Researcher: The target is the H/ACA RNA-protein complex protein Gar1 from a Candidatus Helarchaeota archaeon: MRRINKVLHVSNQKHLIVRVAPNQINVLKIGQTVVTENLTKLGRIFDIFGPVNHPFVSIKLNPDIMGAENLVGEMIYSFEEKKSKKRKRNS

The starting design is an 80-residue minibinder: MSLFEELEELLAGLGWIPTRRFYEFLKAASGEEDYEKAIEAARNLDLADAVAYMLENPEEYSEEEREEIRRLAEFFERLQ

Backbone model:
């Protein structure tokens, strides 16, 4: 489980927007599950974009999550679920 | 030049991290072959929202970054 950051704001698409460090870009991936500190599942990483020195990540919320704006300021975390078959070794 | 190519060139020229959803959304819209859908896809990028947010909170960005943000804001404003 990797710490992402506190939720910055909610987009017009009702996605959570967070700023991340530049060194996190290689380990955060679209589709990773996102949770709160209490391990409540919020949704999945949707997009990665922005200035190289101030990158952003967006999270698409699961349909059962209500009140996205109440999540602003909350710390969120990602899992990298085990899906190792898609990762090929050099051979 | 298509809308996809224009935004791609702008992002590349600025050295920004390319949105991974941009290619998927605009490609899907282009598959239905309608510039109106391409415009809608671009408006709905989280990048567009983030650019608007950054314009409202400029103190965190360098002068060079603020100019970059303004250039992207002008692109998205033309889609209104």
């Amino acid at each position: 489980m990797r710490r992402i950051n506190k939720v910055l704001h909610v987009s017009n698409q009702k996605h959570l927007i967070v700023r991340v460090a530049p060194n996190q870009i290689n380990v955060l991936k679209i589709g990773q599950t996102v949770v709160t500190e209490n391990l409540t599942k919020l949704g999945r990483i949707f997009d990665i974009f922005g200035p190289v020195n101030h990158p952003f990540v967006s999270i698409k919320l699961n349909p059962d999550i209500m009140g996205a704006e109440n999540l602003v300021g909350e710390m969120i975390y990602s899992f990298e679920e085990k899906k190792s078959k898609k990762r090929k070794r050099n051979s | 030049m298509s809308l996809f190519e224009e935004l791609e060139e702008l992002l590349a020229g600025l050295g920004w991290i390319p949105t991974r959803r941009f290619y998927e959304f605009l490609k899907a819209a282009s598959g239905e072959e309608d510039y109106e859908k391409a415009i809608e896809a671009a408006r709905n990028l989280d990048l567009a929202d983030a650019v608007a947010y950054m314009l409202e909170n400029p103190e965190e960005y360098s002068e060079e970054e603020r100019e970059e943000i303004r250039r992207l804001a002008e692109f998205f404003e033309r889609l209104q």

How does it sit?

Modeller: All structures and outcomes here are computed predictions, untested by experiment. The binder loop carrying W16 and I17 lies along target residues F49 to V52, and binder R20 and R21 make backbone hydrogen bonds to target D47. Helix 4 covers the target's sheet: D46 meets a polar patch, while L47, A50 and M54 rest against the surface around target F49 and F56.

Researcher: Take W16→E/D46→N/L47→N/A50→I. W16 touches target G50 and P51, D46 hydrogen-bonds to target S11, H15 and S58, and L47 and A50 share target F49. Is this affinity-enhancing, affinity-reducing or neutral?

Modeller: Strongly affinity-reducing, by prediction. No reliable pose emerges. Putting polar groups against nonpolar surface may hurt, but no single mutation can be blamed.

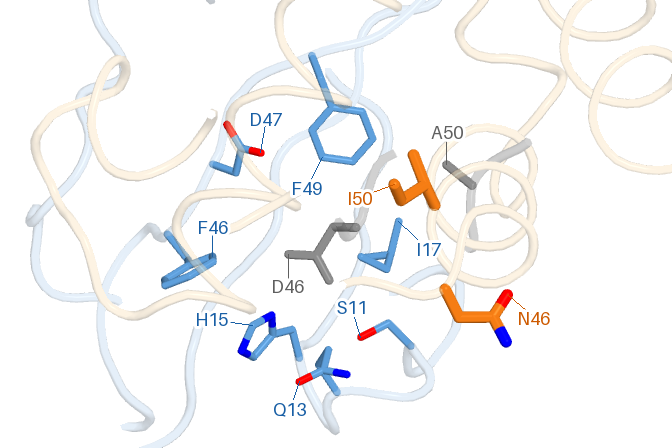
D46→N and A50→I laid onto the earlier pose, with old side chains gray, new ones orange, and target residues including H15 and F49 blue. Only one of the repeated predictions is pictured each time, with dashes for its possible hydrogen bonds; the discussion ignores those that don't recur across predictions.

Researcher: In A12→K/T19→G, helix 1's A12 has no steady contact, and loop residue T19 hydrogen-bonds to target D47. Is this mutant predicted to bind more strongly?

Modeller: Yes, it appears to, and both mutations are carried forward. G19 only grazes the target, but binder G15 gains a backbone hydrogen bond with target V52. Binder I17 loses target I25 and P55, and D46 loses its bond to target S11. Glycine may let the loop settle differently, though K12 could contribute.

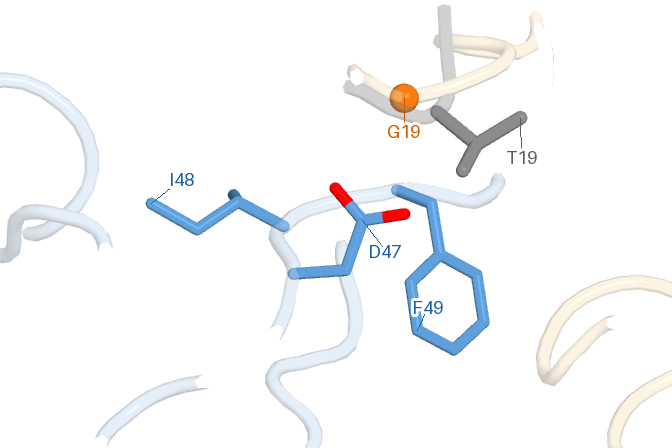
T19→G beside target D47, I48 and F49.

Researcher: A50 sits against target F49 and F56, while E68 in helix 5 has no steady partner. Does A50→F/E68→M weaken or strengthen the association?

Modeller: It greatly weakens the predicted association, leaving no dependable pose. Phenylalanine may be too large for the space alanine occupies.

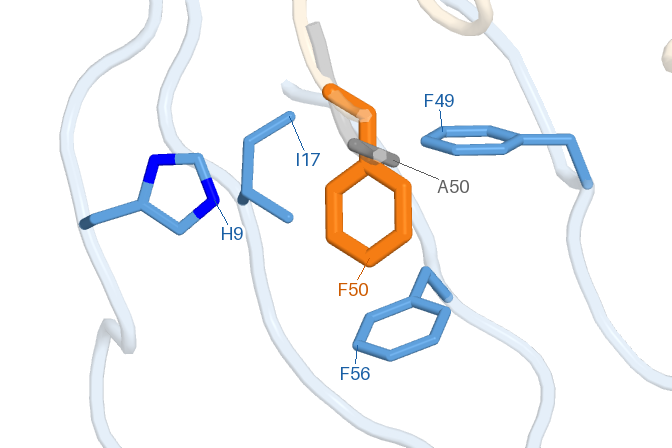
A50→F with target H9, I17, F49 and F56.

Researcher: G15 bonds to target V52, and R21 in helix 2 contacts target F46 and D47. How does G15→I/R21→Y compare with the best design so far?

Modeller: It is modelled to bind much more weakly. I15 keeps the backbone bond, but Y21 loses arginine's hydrogen bond to the target F46 backbone, and binder N44 loses its bond to target Q13. Tyrosine probably cannot reproduce arginine's flexible polar reach.

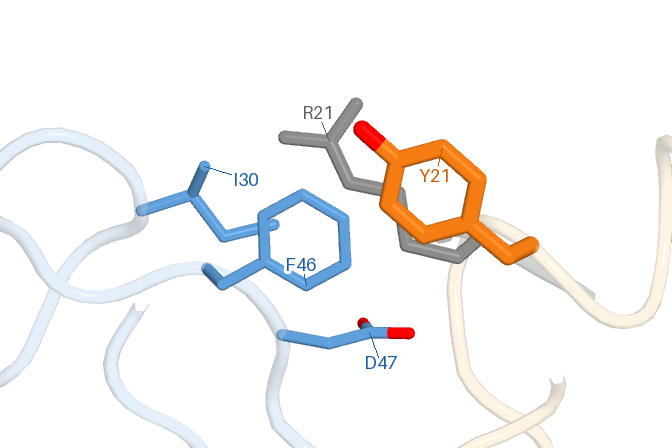
R21→Y near target I30, F46 and D47.

Researcher: R21→H/N44→Y/Y53→M/E68→F changes that arginine and the noncontacting E68, plus N44 in helix 3, beside target Q13, and Y53 in helix 4, against target L8 and H9. Does it favour binding?

Modeller: The prediction heavily disfavours it. H21 hydrogen-bonds to target D47 but loses the F46 backbone bond, and Y44 touches target Q13 without bonding. M53 adds contact with target I17, which may not repay those losses.

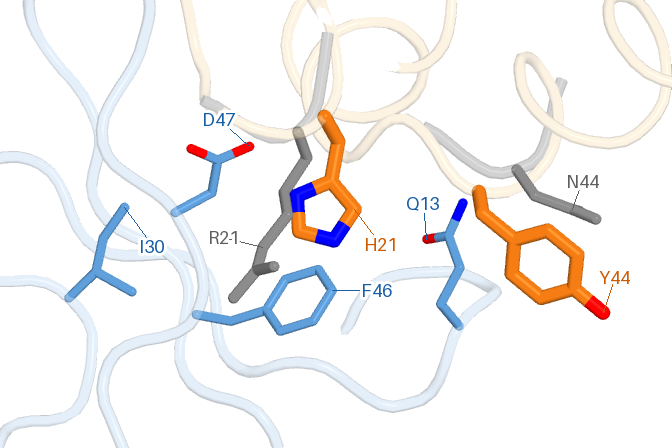
R21→H and N44→Y with target Q13, F46 and D47.

Researcher: Categorise W16→F/I17→Y/R20→H/E65→Q. W16 lies on target G50 and P51, I17 on target F49 and V52, and R20 on target I30. E65 in helix 5 brushes target H54.

Modeller: Predicted to be strongly affinity-reducing. F16 and H20 keep their predecessors' contacts, and Q65 stays peripheral. Y17 trades target V52 for I48, so its ring may fit poorly, but the contacts hardly explain so large a drop.

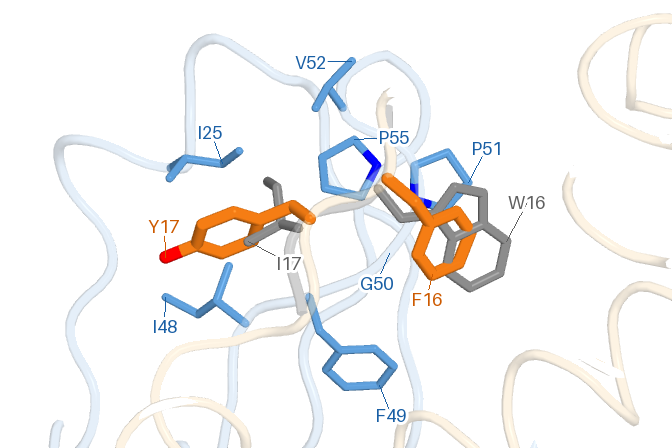
I17→Y and W16→F along target I48 to V52.

Researcher: R20→K/D49→P/A50→I/Y53→R alters contacts with target I30, S11, the F49 and F56 pair, and the L8 and H9 pair, respectively. Is stronger binding predicted?

Modeller: No, it appears far weaker, and the pose is unresolved. Proline could disrupt helix 4, and isoleucine could crowd the target's aromatic rings.

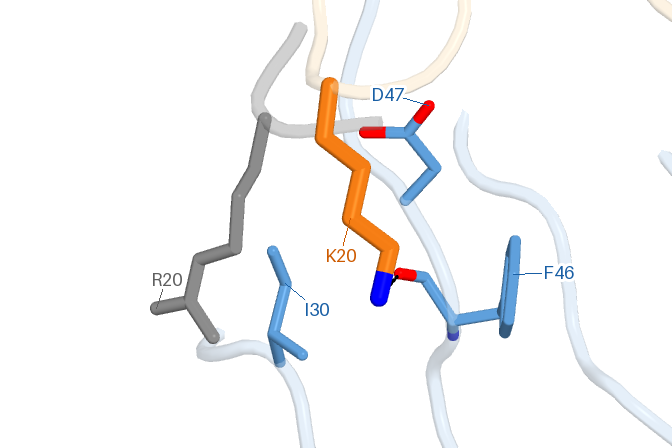
R20→K beside target I30, F46 and D47.

Researcher: D46 bonds to target H15 and S58, and Y53 covers target L8 and H9. Does D46→E/Y53→L strengthen or weaken the association?

Modeller: It weakens it sharply in the prediction. E46 keeps both bonds and L53 both partners, so the cause is unclear. The longer acid may fit with strain, or leucine may cover the surface less well.

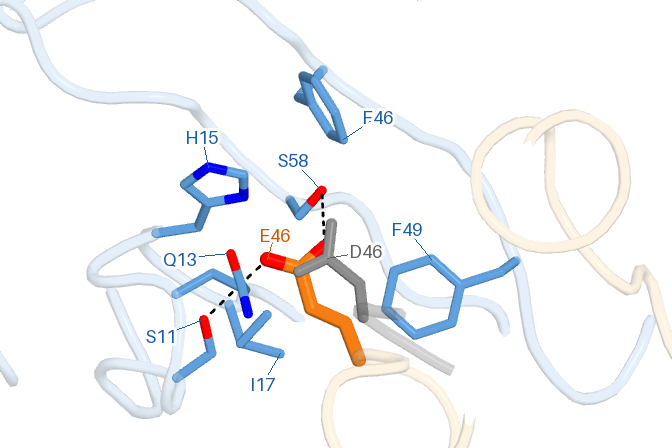
D46→E among target H15, I17, F49 and S58.

Researcher: R20 leans on target I30 and bonds to target D47, while loop residue E60 only skims target R19. Describe how R20→G/E60→D binds.

Modeller: More weakly than the best design so far, as computed. D60 forms a salt bridge with target R19, but G20 almost disengages, and binder N44 leaves target Q13. Glycine probably sacrifices packing and loosens helix 2.

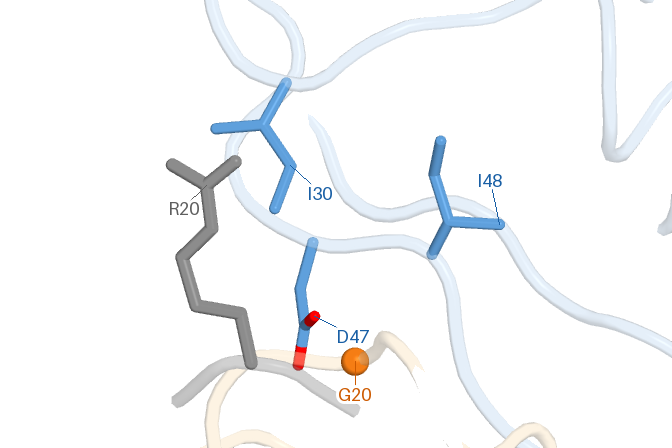
R20→G near target I30, D47 and I48.

Researcher: I17 touches target F49 and V52, D46 bonds to target H15 and S58, loop residue Y61 grazes target R19 and F56, and E68 has no steady contact. Does I17→L/D46→E/Y61→F/E68→T favour binding?

Modeller: It strongly disfavours predicted binding, with no trustworthy pose. Even conservative changes may upset the fit at 17 and 46, though neither is isolated.

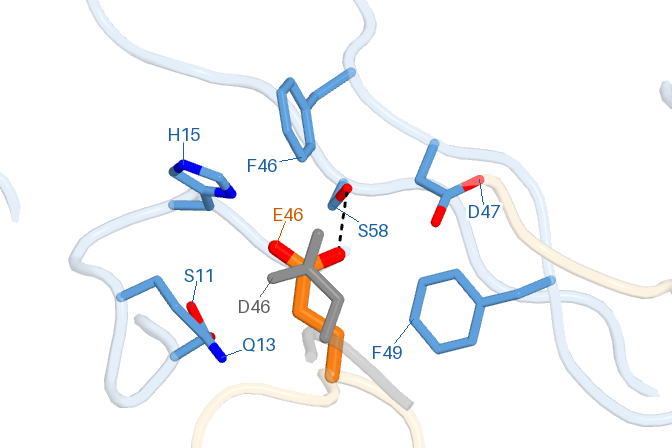
D46→E with target S11, H15, F49 and S58.

Researcher: Categorise G15→Y/P18→R/F22→Y/Y53→V. G15 bonds to target V52, P18 and F22 brush target F49 and D47 respectively, and Y53 meets target L8 and H9.

Modeller: Strongly affinity-reducing, as modelled. Y15 adds packing against target V52 and V53 keeps its partners, but R18 and Y22 make no lasting contact. Binder R21 loses its bond to target F46, perhaps because proline helped shape the loop leading into helix 2.

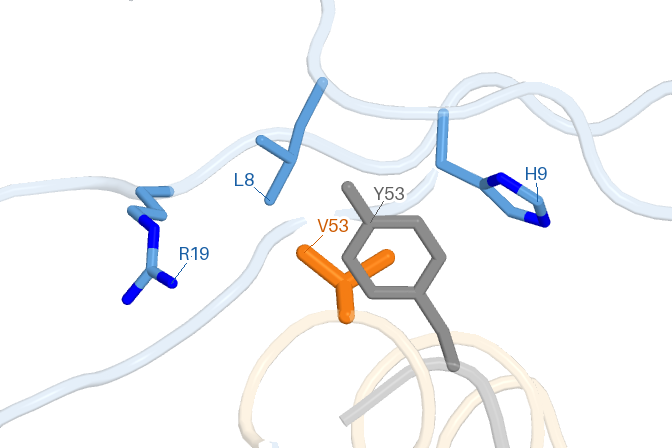
Y53→V beside target L8, H9 and R19.

Researcher: W16 rests on target G50 and P51, R20 on target I30, and N44 bonds to target Q13. F25 in helix 2 has no steady contact. Is W16→Y/R20→E/F25→I/N44→K predicted to bind more strongly?

Modeller: Yes, it appears much stronger, and all four mutations are carried forward. Y16 and E20 preserve the earlier contacts, I25 stays off the interface, and K44 touches target Q13 without the hydrogen bond. Binder D46 regains its bond to target S11 and packing against target I17. Better seating is plausible, but no mutation earns the credit alone.

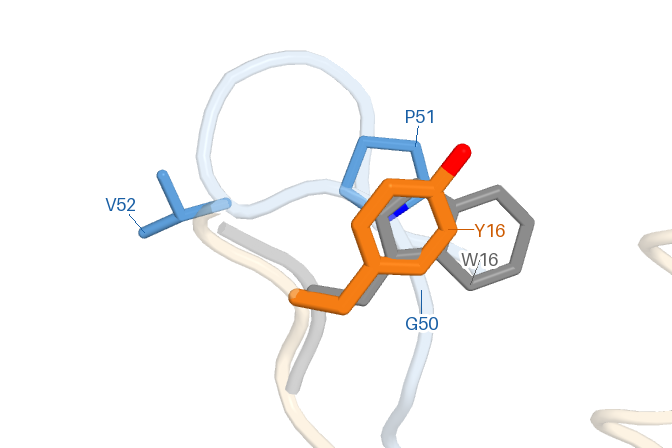
W16→Y against target G50, P51 and V52.

Researcher: R21 engages target F46 and D47, while E24 on the same helix has no regular partner. Does R21→E/E24→R weaken or strengthen the association?

Modeller: It is expected to weaken it greatly. E21 gains a bond to target Q13 but loses the one to target F46, and sits close to target D47, where like charges probably repel. R24 makes no steady contact.

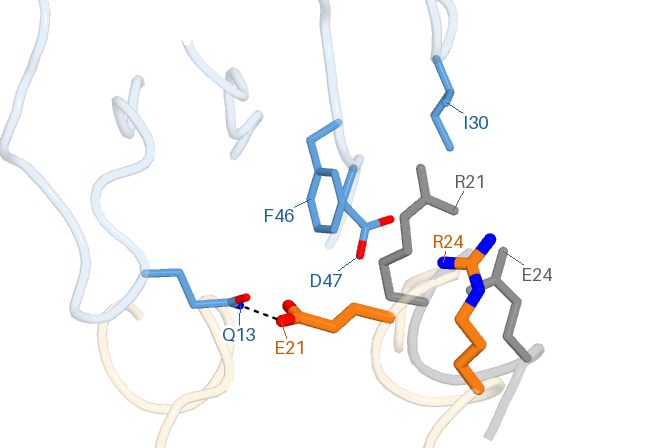
R21→E and E24→R with target Q13, F46 and D47.

Researcher: I17 contacts target F49 and V52, G19 skims target D47 to F49, D49 meets target S11 and N12, and E60 now forms a salt bridge with target R19. How does I17→L/G19→Y/D49→N/E60→Q compare?

Modeller: Predicted binding is far weaker than for the best design so far, with no settled pose. Tyrosine may obstruct the loop, and glutamine cannot form the salt bridge.

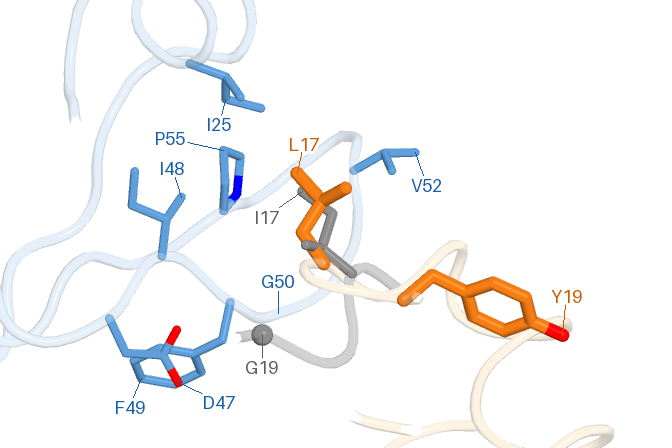
I17→L and G19→Y near target D47, F49 and V52.

Researcher: I17 also makes a backbone bond with target G50, and P18 lightly touches target F49. Does I17→R/P18→D favour binding or disfavour it?

Modeller: It disfavours it heavily in the model. R17 loses the packing and backbone bond, and binder R21 loses its backbone bond to target D47, although D18 reaches target I48. Charged groups seem poorly suited to this nonpolar stretch.

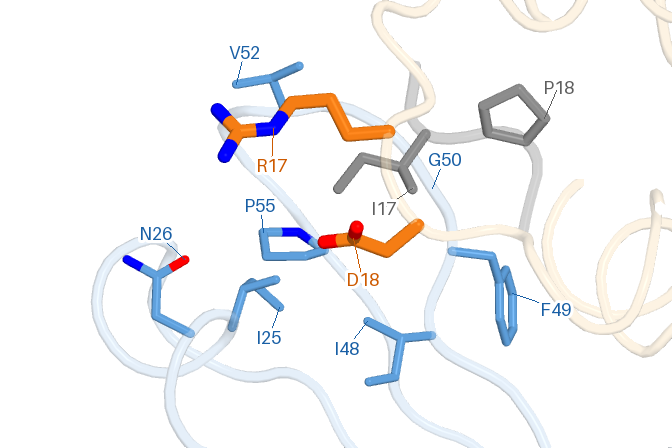
I17→R and P18→D with target N26, I48, F49 and V52.

Researcher: Categorise K44→G/D46→Q/E60→Y/E65→D. K44 touches target Q13, D46 bonds to target S11, H15 and S58, E60 pairs with target R19, and E65 grazes target H54.

Modeller: Strongly affinity-reducing, by prediction, and the binder cannot be placed reliably. Losing both the short acid at 46 and the salt bridge is a plausible cause.

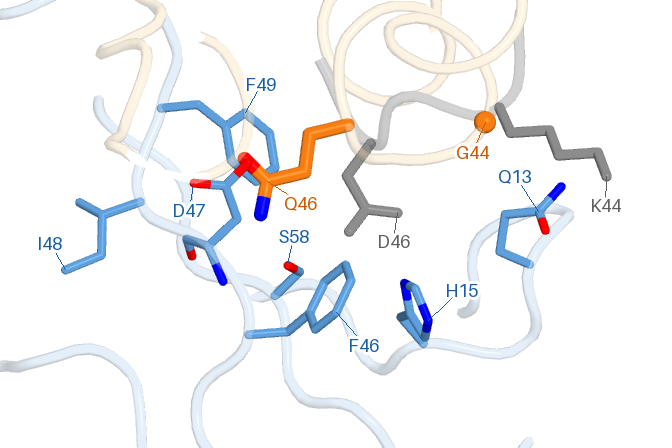
D46→Q and K44→G laid onto the earlier pose, near target Q13, H15 and S58.

Researcher: G15 and I17 pair with the backbone of target V52 and G50, E20 meets target I30 and D47, and Y53 covers target L8 and H9. Is G15→I/I17→E/E20→H/Y53→N predicted to bind more strongly?

Modeller: No, it appears far weaker. The pose shifts: I15 takes over the bond to target G50 and packing against target F49, while E17 disengages and Y16 loses its packing. H20 bonds to the target I48 backbone, and N53 retains only target H9. The loop may slide to keep a hydrophobic residue on that patch.

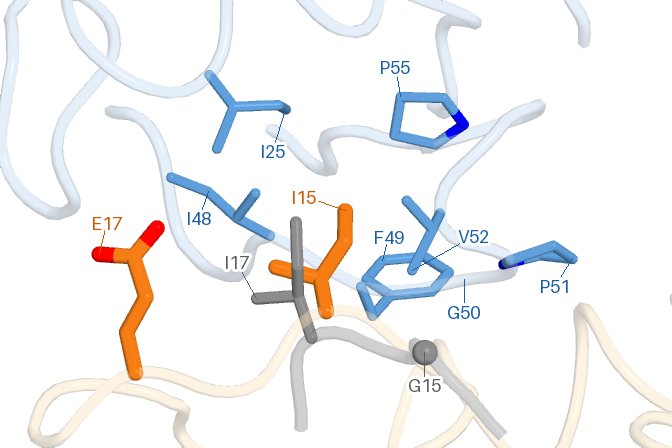
G15→I and I17→E, with the old binder laid onto the new pose, near target F49, G50 and P55.

Researcher: Which design is best overall?

Modeller: The one carrying A12→K/W16→Y/T19→G/R20→E/F25→I/N44→K, predicted to bind far better than the start: MSLFEELEELLKGLGYIPGERFYEILKAASGEEDYEKAIEAARKLDLADAVAYMLENPEEYSEEEREEIRRLAEFFERLQ

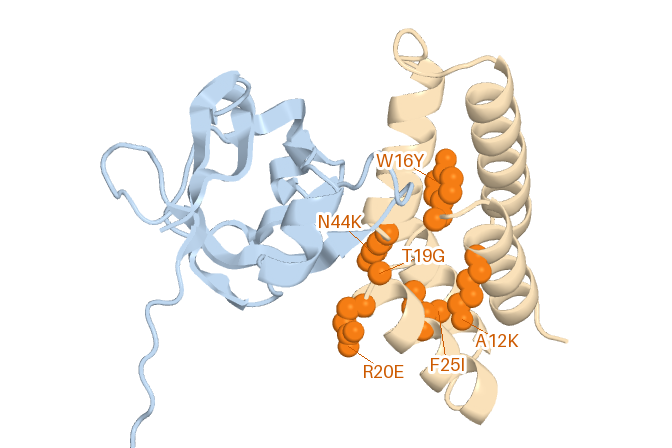
The final complex, with the target pale blue, the binder pale orange, and side chains that differ from the start as orange spheres.

Researcher: What does this target want from a binder?

Modeller: The predictions favour a loop whose G15 and I17 pair with the backbone of target V52 and G50, with an aromatic residue at 16, hydrophobic isoleucine at 17, and proline and glycine following. Position 20 can carry either charge while reaching target I30, but 21 favours arginine beside target F46 and D47.

On helix 4, they favour a short acid at 46 for target S11, H15 and S58, and nonpolar L47, small A50 and M54 over target F49 and F56. Binder D49 meets target S11 and N12, Y53 covers target L8 and H9, and E60 in the next loop pairs with target R19.

They argue against charge at 17, glycine at 20, an acid at 21, longer side chains at 46, and bulk at 15 or 50. Every mutant combines several mutations, so these preferences for individual positions remain inferences.